# Side chains at the interface of a minibinder and a DUF4411 protein

The target was a DUF4411 family protein from Betaproteobacteria: MVMKTQYLLDANVLMEAKRRYYRFGLCPGFWDCIAWQYKQGTLGSIDRIKKEIDHGKDDLTQWAKSSAPKGFFAATTEPDVAAWFGQMVAWTQAEKQYHPEDKAEFAAGNDGWLIAYAKQHGLTVVTHETFDANIKNRVKIPNVCIAFDVPYIDTFDMLEALNTQFNWKNT

The starting design was a 67-residue minibinder: RSRAEEIFEEFSPEFQENLVEVLRAESRSGSSSDEGRSAFREIMRSFGLPDEFVEYFLEAFREILRQ

Modelled complex:
């Protein structure tokens, strides 16, 4: 069997889709596409991202609770995922580039778990963050991805790679 | 108070929760994981905590998991 490239969505991908690019009332097709692609084994997210979404009280929160396919938000409870998370946190502590507060924020956050899950399962991280070799005031997803040889792309490149088209119908 | 205790007390609740989740995940692996490497130990050492303090927390959490 040929393995498909699989994509792992960060919280901002879903939140910006809802807020800006693919609002549920503007482009329900995006959300149908995401659900269908999950069922094909193409993409998903993690339980920690669902927790971030559950703090809201909006249509994305409702989608995550009621409409997202069962299993869309994978558990991050595997020992090997925790092992990668630990290595990533330790890597940020050893890097002189970052301020201590920013290293602590990474260790406390969910980005490390997302990247660790992607590393363990050979997935591509989907994020709108951009690489900055010289950044000091934030541990960014692309910087950790590059350090750990985890590929990443943004939502728009992912949709193109999946040959996605959204259309208009006058009804 | 020791430097180790001062460092631990400065950890945010969110980081402490991540440490608990690391330990919980590791408790699902067999004894071979304990023999080789521990993400909990690696993280704690990277923040400068002495091994004795790290082992104290590891054992305290394992007792809680036995319930």
């Amino acid at each position: 069997m040929v393995m498909k490239t699989q994509y792992l969505l960060d919280a901002n991908v879903l939140m910006e889709a809802k807020r800006r690019y693919y609002r549920f009332g503007l482009c329900p097709g995006f959300w149908d596409c995401i659900a269908w692609q999950y069922k094909q084994g193409t993409l998903g997210s993690i339980d920690r991202i669902k927790k971030e979404i559950d703090h809201g009280k909006d249509d994305l929160t409702q989608w995550a609770k009621s409409s997202a396919p069962k299993g869309f938000f994978a558990a991050t409870t595997e020992p090997d995922v925790a092992a990668w998370f630990g290595q990533m946190v330790a890597w940020t502590q050893a890097e002189k580039q970052y301020h201590p507060e920013d290293k602590a924020e990474f260790a406390a956050g969910n980005d490390g778990w997302l990247i660790a899950y992607a590393k363990q399962h050979g997935l591509t991280v989907v994020t709108h963050e951009t690489f900055d070799a010289n950044i000091k005031n934030r541990v960014k997803i692309p910087n950790v991805c590059i350090a750990f040889d985890v590929p990443y792309i943004d939502t728009f490149d992912m949709l193109e790679a999946l040959n996605t088209q959204f259309n208009w119908k006058n009804t | 108070r020791s430097r180790a205790e001062e460092i631990f007390e400065e950890f945010s609740p969110e980081f402490q929760e991540n440490l608990v989740e690391v330990l919980r995940a590791e408790s699902r692996s067999g004894s071979s994981s304990d023999e080789g490497r521990s993400a909990f130990r690696e993280i704690m050492r990277s923040f400068g905590l002495p091994d004795e303090f790290v082992e104290y927390f590891l054992e305290a959490f394992r007792e809680i998991l036995r319930q």

The site comprised the target's helical stretch from P79 to Q93, the adjoining loop residues T77 and E78, and a patch formed by R48, A107, A108, G109 and W113. The binder approached it mainly with helices 2 and 3.

All structures and binding outcomes described here were computed, and none was measured. Each mutant carried changes to the binder and was compared with the baseline, the best design up to that point, which was initially the starting design.

## Helix 2 and its partners

The first mutant was S12F+N18V. Binder S12, in a loop, grazed target A108. N18, on helix 2, lay against target F85 and W113 and hydrogen-bonded to R48, W113 and the backbone of A107, A108 and G109. The modelled interface deteriorated sharply, leaving no reliable binding mode. Valine has no side-chain amide to sustain that network, which was a likely cause, although the bulk of F12 may have contributed.

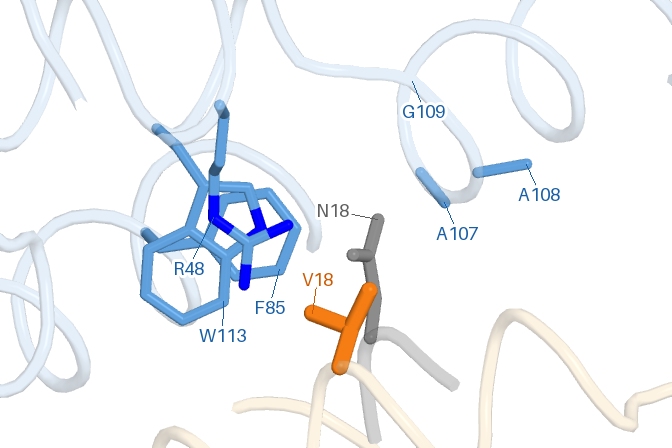
N18V on the baseline pose near target R48, F85, A107–G109 and W113, with the old side chain gray, the new one orange and target residues blue. Each close-up shows one of several predicted models, with close polar atoms joined by dashes; only those that persist from model to model count as bonds in the text.

E14L+F47K altered both helices. Binder E14 rested on target A108, and F47, on helix 3, on target Q93 and A107. The pair was predicted to weaken binding greatly, and the binder could not be placed with confidence. A flexible, charged lysine was probably a poor substitute for a ring lying against alanine, but the effect of L14 could not be separated.

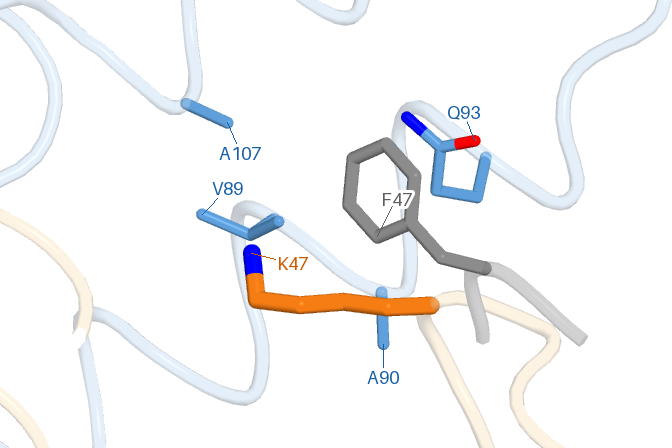
F47K on the baseline pose, beside target V89, A90, Q93 and A107.

In A25F+S46T, two small residues were enlarged: binder A25, which touched target T77 and E78, and S46, which touched target A90 and Q93. The complex was predicted to be strongly destabilized and had no dependable pose. The ring may have been too large for position 25, and β-branched threonine may have fitted poorly in helix 3.

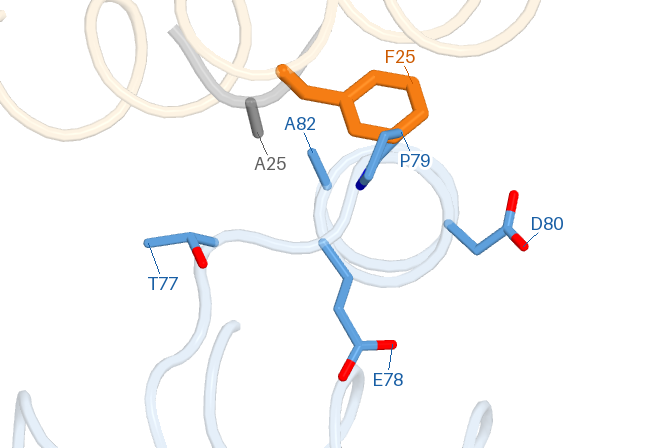
A25F on the baseline pose, beside target T77–D80 and A82.

E14M+A25L placed hydrophobic side chains where the binder met target A108 (E14) and T77 and E78 (A25). The modelled interface deteriorated. M14 only brushed A108, while L25 kept the contacts of alanine and also reached target A82 and W113. Extra contacts thus did not guarantee a better design; crowding at 25 or looser packing at 14 may have outweighed them.

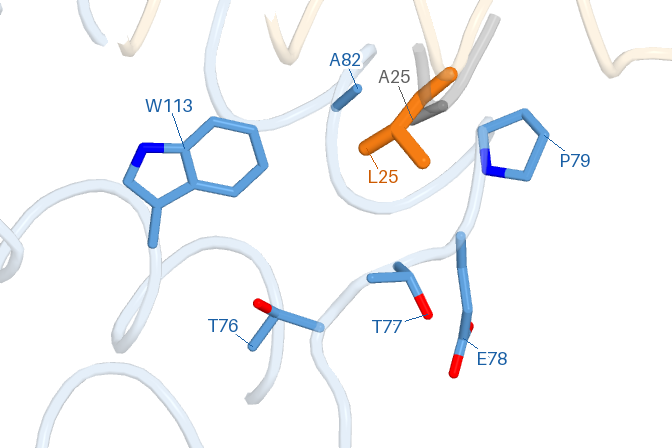
A25L among target T76–P79, A82 and W113.

N18Q+E42A lengthened binder N18, the hydrogen-bond partner of target R48, W113 and the A107–G109 backbone, and shortened E42, which lay on target Q87 and A90. Binding was predicted to weaken. The binder adopted a different pose, with Q18 against target L26 and A42 against target F156. One extra methylene may have put the amide out of register with its partners, though the lost packing at 42 could also have favored the move.

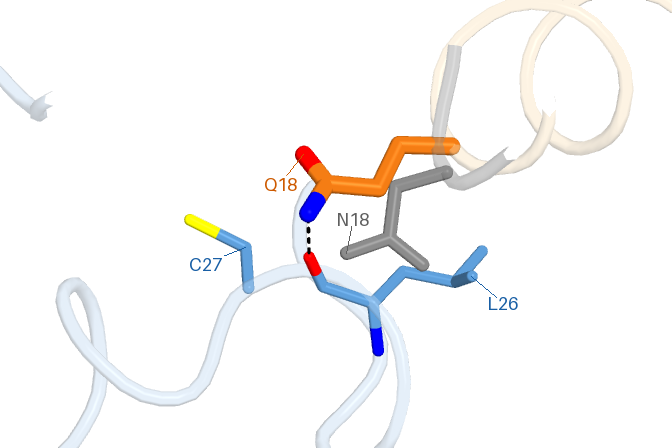
N18Q near target L26 and C27, with the baseline binder overlaid on the mutant's pose.

## Helix 3 and the flanking positions

R37K+F47P changed binder R37, a loop residue in marginal contact with target Q87, and F47, which leaned on target Q93 and A107. A large loss of binding was predicted, with no credible placement of the binder. Proline was the likelier cause, since it removes both the aromatic ring and a backbone NH used in helical hydrogen bonding.

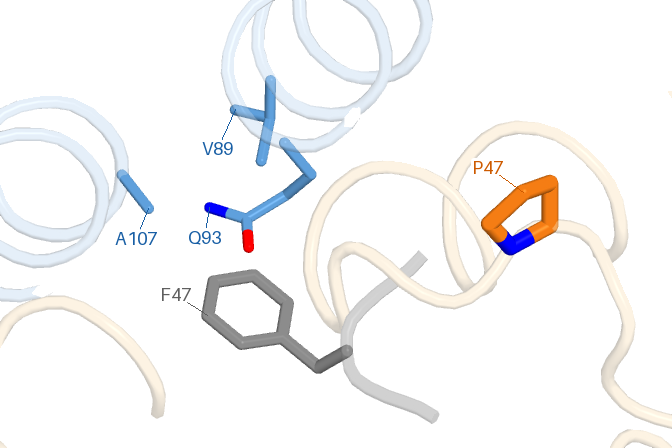
F47P on the baseline pose, near target V89, Q93 and A107.

E14D+I43F shortened the binder's glutamate on target A108 and enlarged I43, which sat against target F85, G86 and V89. The modelled interface deteriorated severely and no longer had a well-defined geometry. Because G86 lacks a side chain, a neighboring helix can approach closely there, and a rigid ring may have prevented this. Aspartate is also less favorable in helices than glutamate.

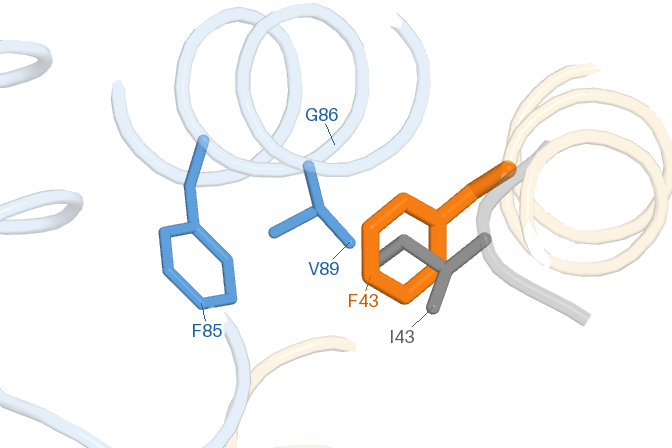
I43F on the baseline pose, facing target F85, G86 and V89.

S12A+E42K removed the hydroxyl of binder S12, at the edge of target A108, and reversed the charge of E42, which contacted target Q87 and A90. The changes were predicted to destabilize the complex greatly, and its arrangement became uncertain. E42 had no salt bridge to the target, so the contacts offered no clear explanation. Disturbed charge interactions within the binder were one possibility.

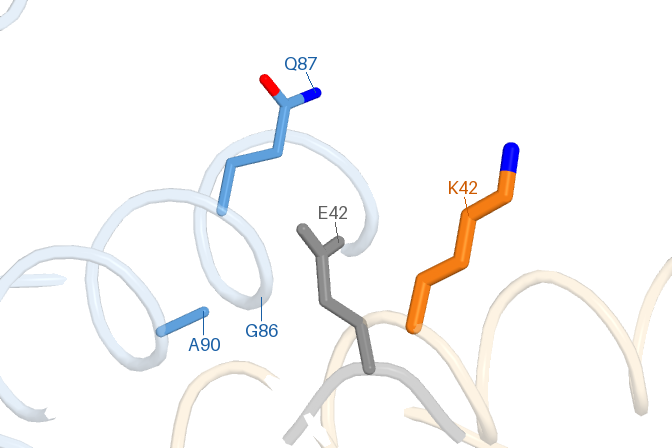
E42K on the baseline pose, beside target G86, Q87 and A90.

In F15Q+E21V, the replaced residues were binder F15, which covered target A107 and A108, and E21, which lightly touched target R48 and W113. Predicted binding fell steeply, and no convincing pose emerged. Polar glutamine probably covered the two alanines less well than a ring, while valine removed a negative charge near R48.

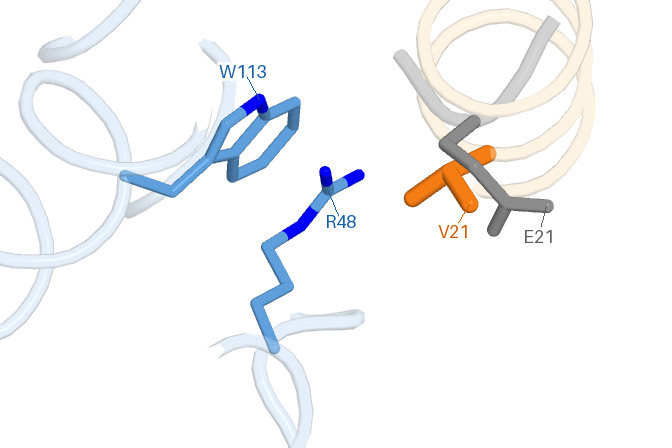
E21V near target R48 and W113.

E21D+E42K shortened binder E21, on the fringe of target R48 and W113, and again put lysine in place of E42, the neighbor of target Q87 and A90. The modelled interface deteriorated markedly, without a trustworthy pose. This mutant shared E42K with S12A+E42K, which cast suspicion on the lysine and revealed little about D21.

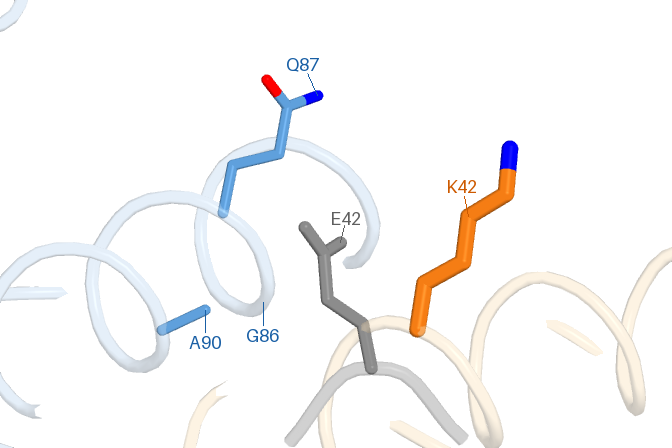
E42K on the baseline pose, with target G86, Q87 and A90.

R28S+F47Y changed binder R28, which lay along target T77 and hydrogen-bonded to its backbone, and added a hydroxyl to F47, beside target Q93 and A107. The complex was predicted to be far less stable, and the binder's position was unresolved. Serine was probably too short to reach T77, and the tyrosine hydroxyl may have lacked room or a partner.

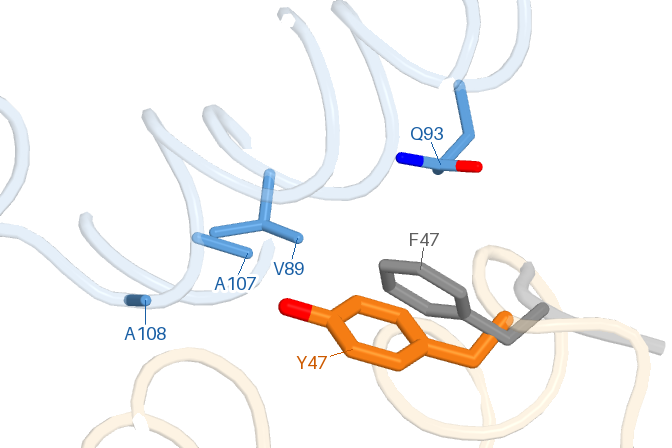
F47Y on the baseline pose, near target V89, Q93, A107 and A108.

A39G+V54I involved binder A39, which skimmed target A82, A83 and G86 from helix 3, and V54 on helix 4, which had no persistent target contact. Binding was predicted to weaken greatly, and no reliable pose was found. Such slight contacts hardly explained the result. Glycine may have loosened helix 3, or isoleucine may have disturbed the binder's own packing.

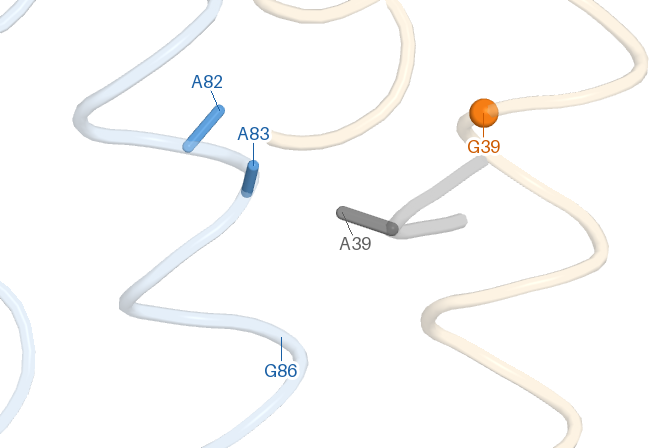
A39G on the baseline pose, opposite target A82, A83 and G86.

N18Y+E42N put a ring in place of the binder amide that linked target R48, W113 and A107–G109, and an amide in place of E42, on target Q87 and A90. The modelled interface deteriorated drastically, with no settled orientation. Tyrosine was unlikely to reproduce asparagine's compact hydrogen-bond network, and the shorter N42 may have lost packing.

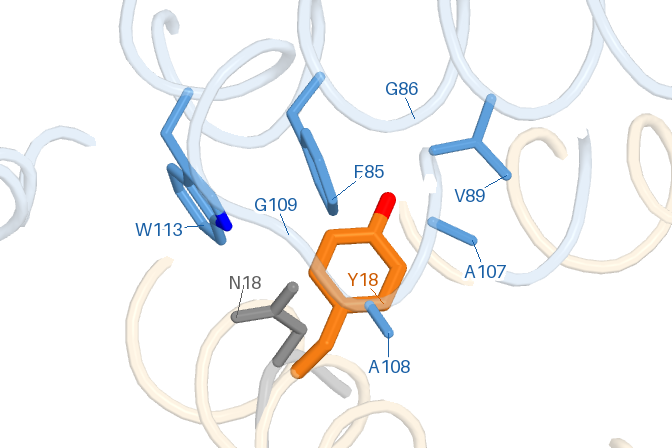
N18Y on the baseline pose, among target F85, G86, V89, A107–G109 and W113.

E42Y+S46L added bulk on successive turns of helix 3, where binder E42 met target Q87 and A90 and S46 met A90 and Q93. Strong destabilization of the complex was predicted, and the binder had no dependable position. This closely packed stretch may have lacked space for one or both larger side chains.

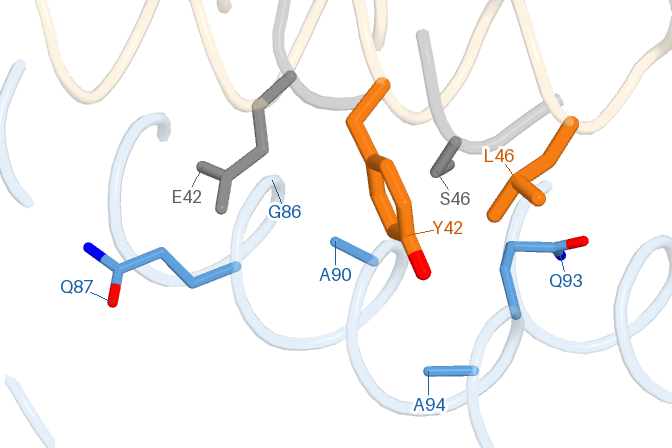
E42Y+S46L alongside target G86, Q87, A90, Q93 and A94.

## Helix 2 and the loops

V20L+S32G changed binder V20, on helix 2, and the loop residue S32, neither of which touched the target consistently. The modelled interface improved, and this mutant became the baseline. L20 and G32 also stayed clear of the target, so the gain was presumably indirect. Leucine favors helices more than valine does, and glycine can ease a turn, but neither change was tested alone.

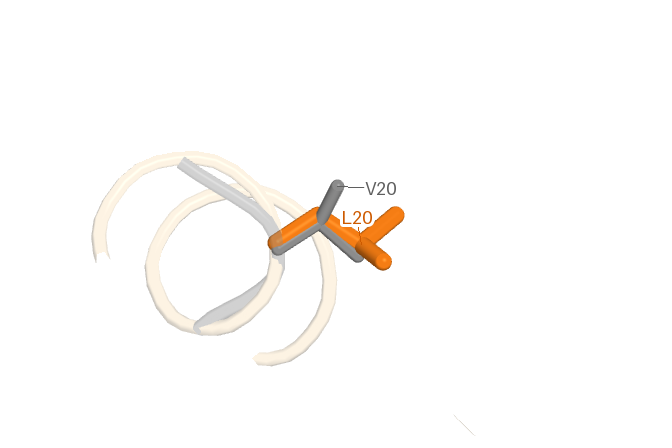
V20L, with no target residue close enough to be drawn.

E21D+G30E was built on that baseline, in which binder E21 rested on target W113 and G30, in a loop, made no lasting target contact. The pair was predicted to strengthen binding and was carried forward. D21 lay against both W113 and R48 of the target and formed a salt bridge with R48. E30 remained off the interface, and binder A25 lost its contact with target E78. The shorter acid probably positioned its carboxylate better, although E30 may have helped. The result also pointed to lysine as the likelier problem in E21D+E42K, though that mutant had a different baseline.

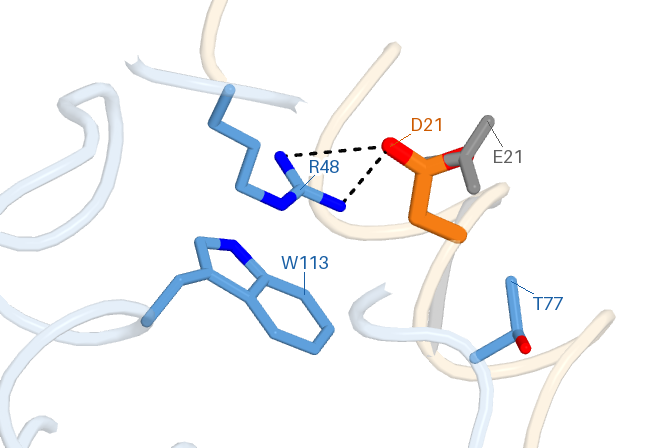
E21D with target R48, T77 and W113.

G36A+G48D replaced two of the binder's loop glycines, both without steady target contacts. The changes were predicted to destabilize the complex, so the baseline was kept. Neither new residue engaged the target, but binder R28 lost its hydrogen bond to the backbone of target T77. One or both loops may have depended on backbone angles that glycine adopts most easily.

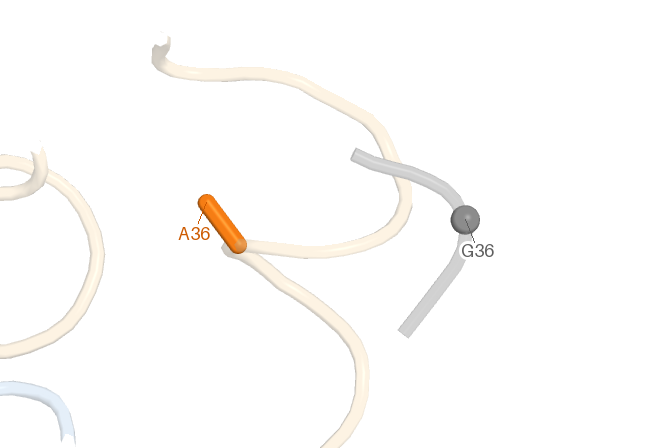
G36A, with the baseline binder overlaid on the mutant's pose and no target residue near enough to be drawn.

## What the target asks of a binder

The best design carried V20L+E21D+G30E+S32G. It had a confidently modelled interface and was predicted to bind far better than the starting design.

Its sequence was: RSRAEEIFEEFSPEFQENLLDVLRAESRSESGSDEGRSAFREIMRSFGLPDEFVEYFLEAFREILRQ

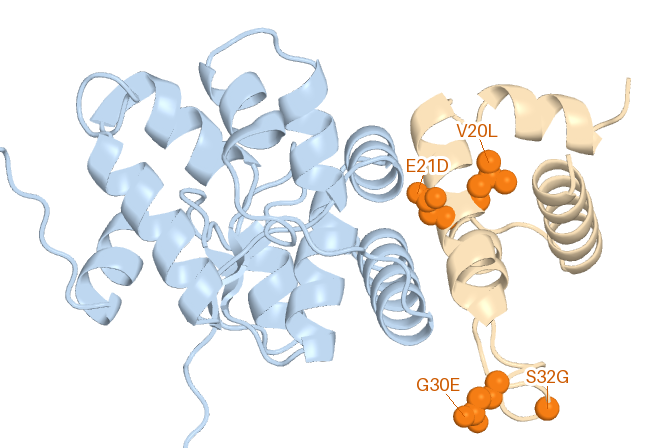
The final complex, with the target pale blue, the binder pale orange and side chains that differ from the start as orange spheres.

Since every mutant carried paired changes, preferences at single positions remained inferences. On binder helix 2, the predictions favored asparagine at 18, bonded to target R48, W113 and the A107–G109 backbone, and aspartate at 21, paired with target R48. Binder V22 supplied hydrophobic packing on target F85 and W113, while E14 lay on A108 and F15 on A107 and A108. Farther along, a small residue at 25 and arginine at 28 suited target T77, with binder R28 and S29 resting on P79.

On helix 3, the predictions favored isoleucine at 43 against target F85, G86 and V89, glutamate at 42 and small serine at 46 around target A90, and phenylalanine at 47 against target Q93 and A107.

They argued against replacing binder N18 or either interface phenylalanine, adding bulk at 25, 43 or 46, placing lysine at 42, putting glycine or proline in helix 3, and replacing the loop glycines at 36 and 48 together. The favored design kept the original core contacts, gained a salt bridge at their edge, and otherwise differed only at positions away from the target.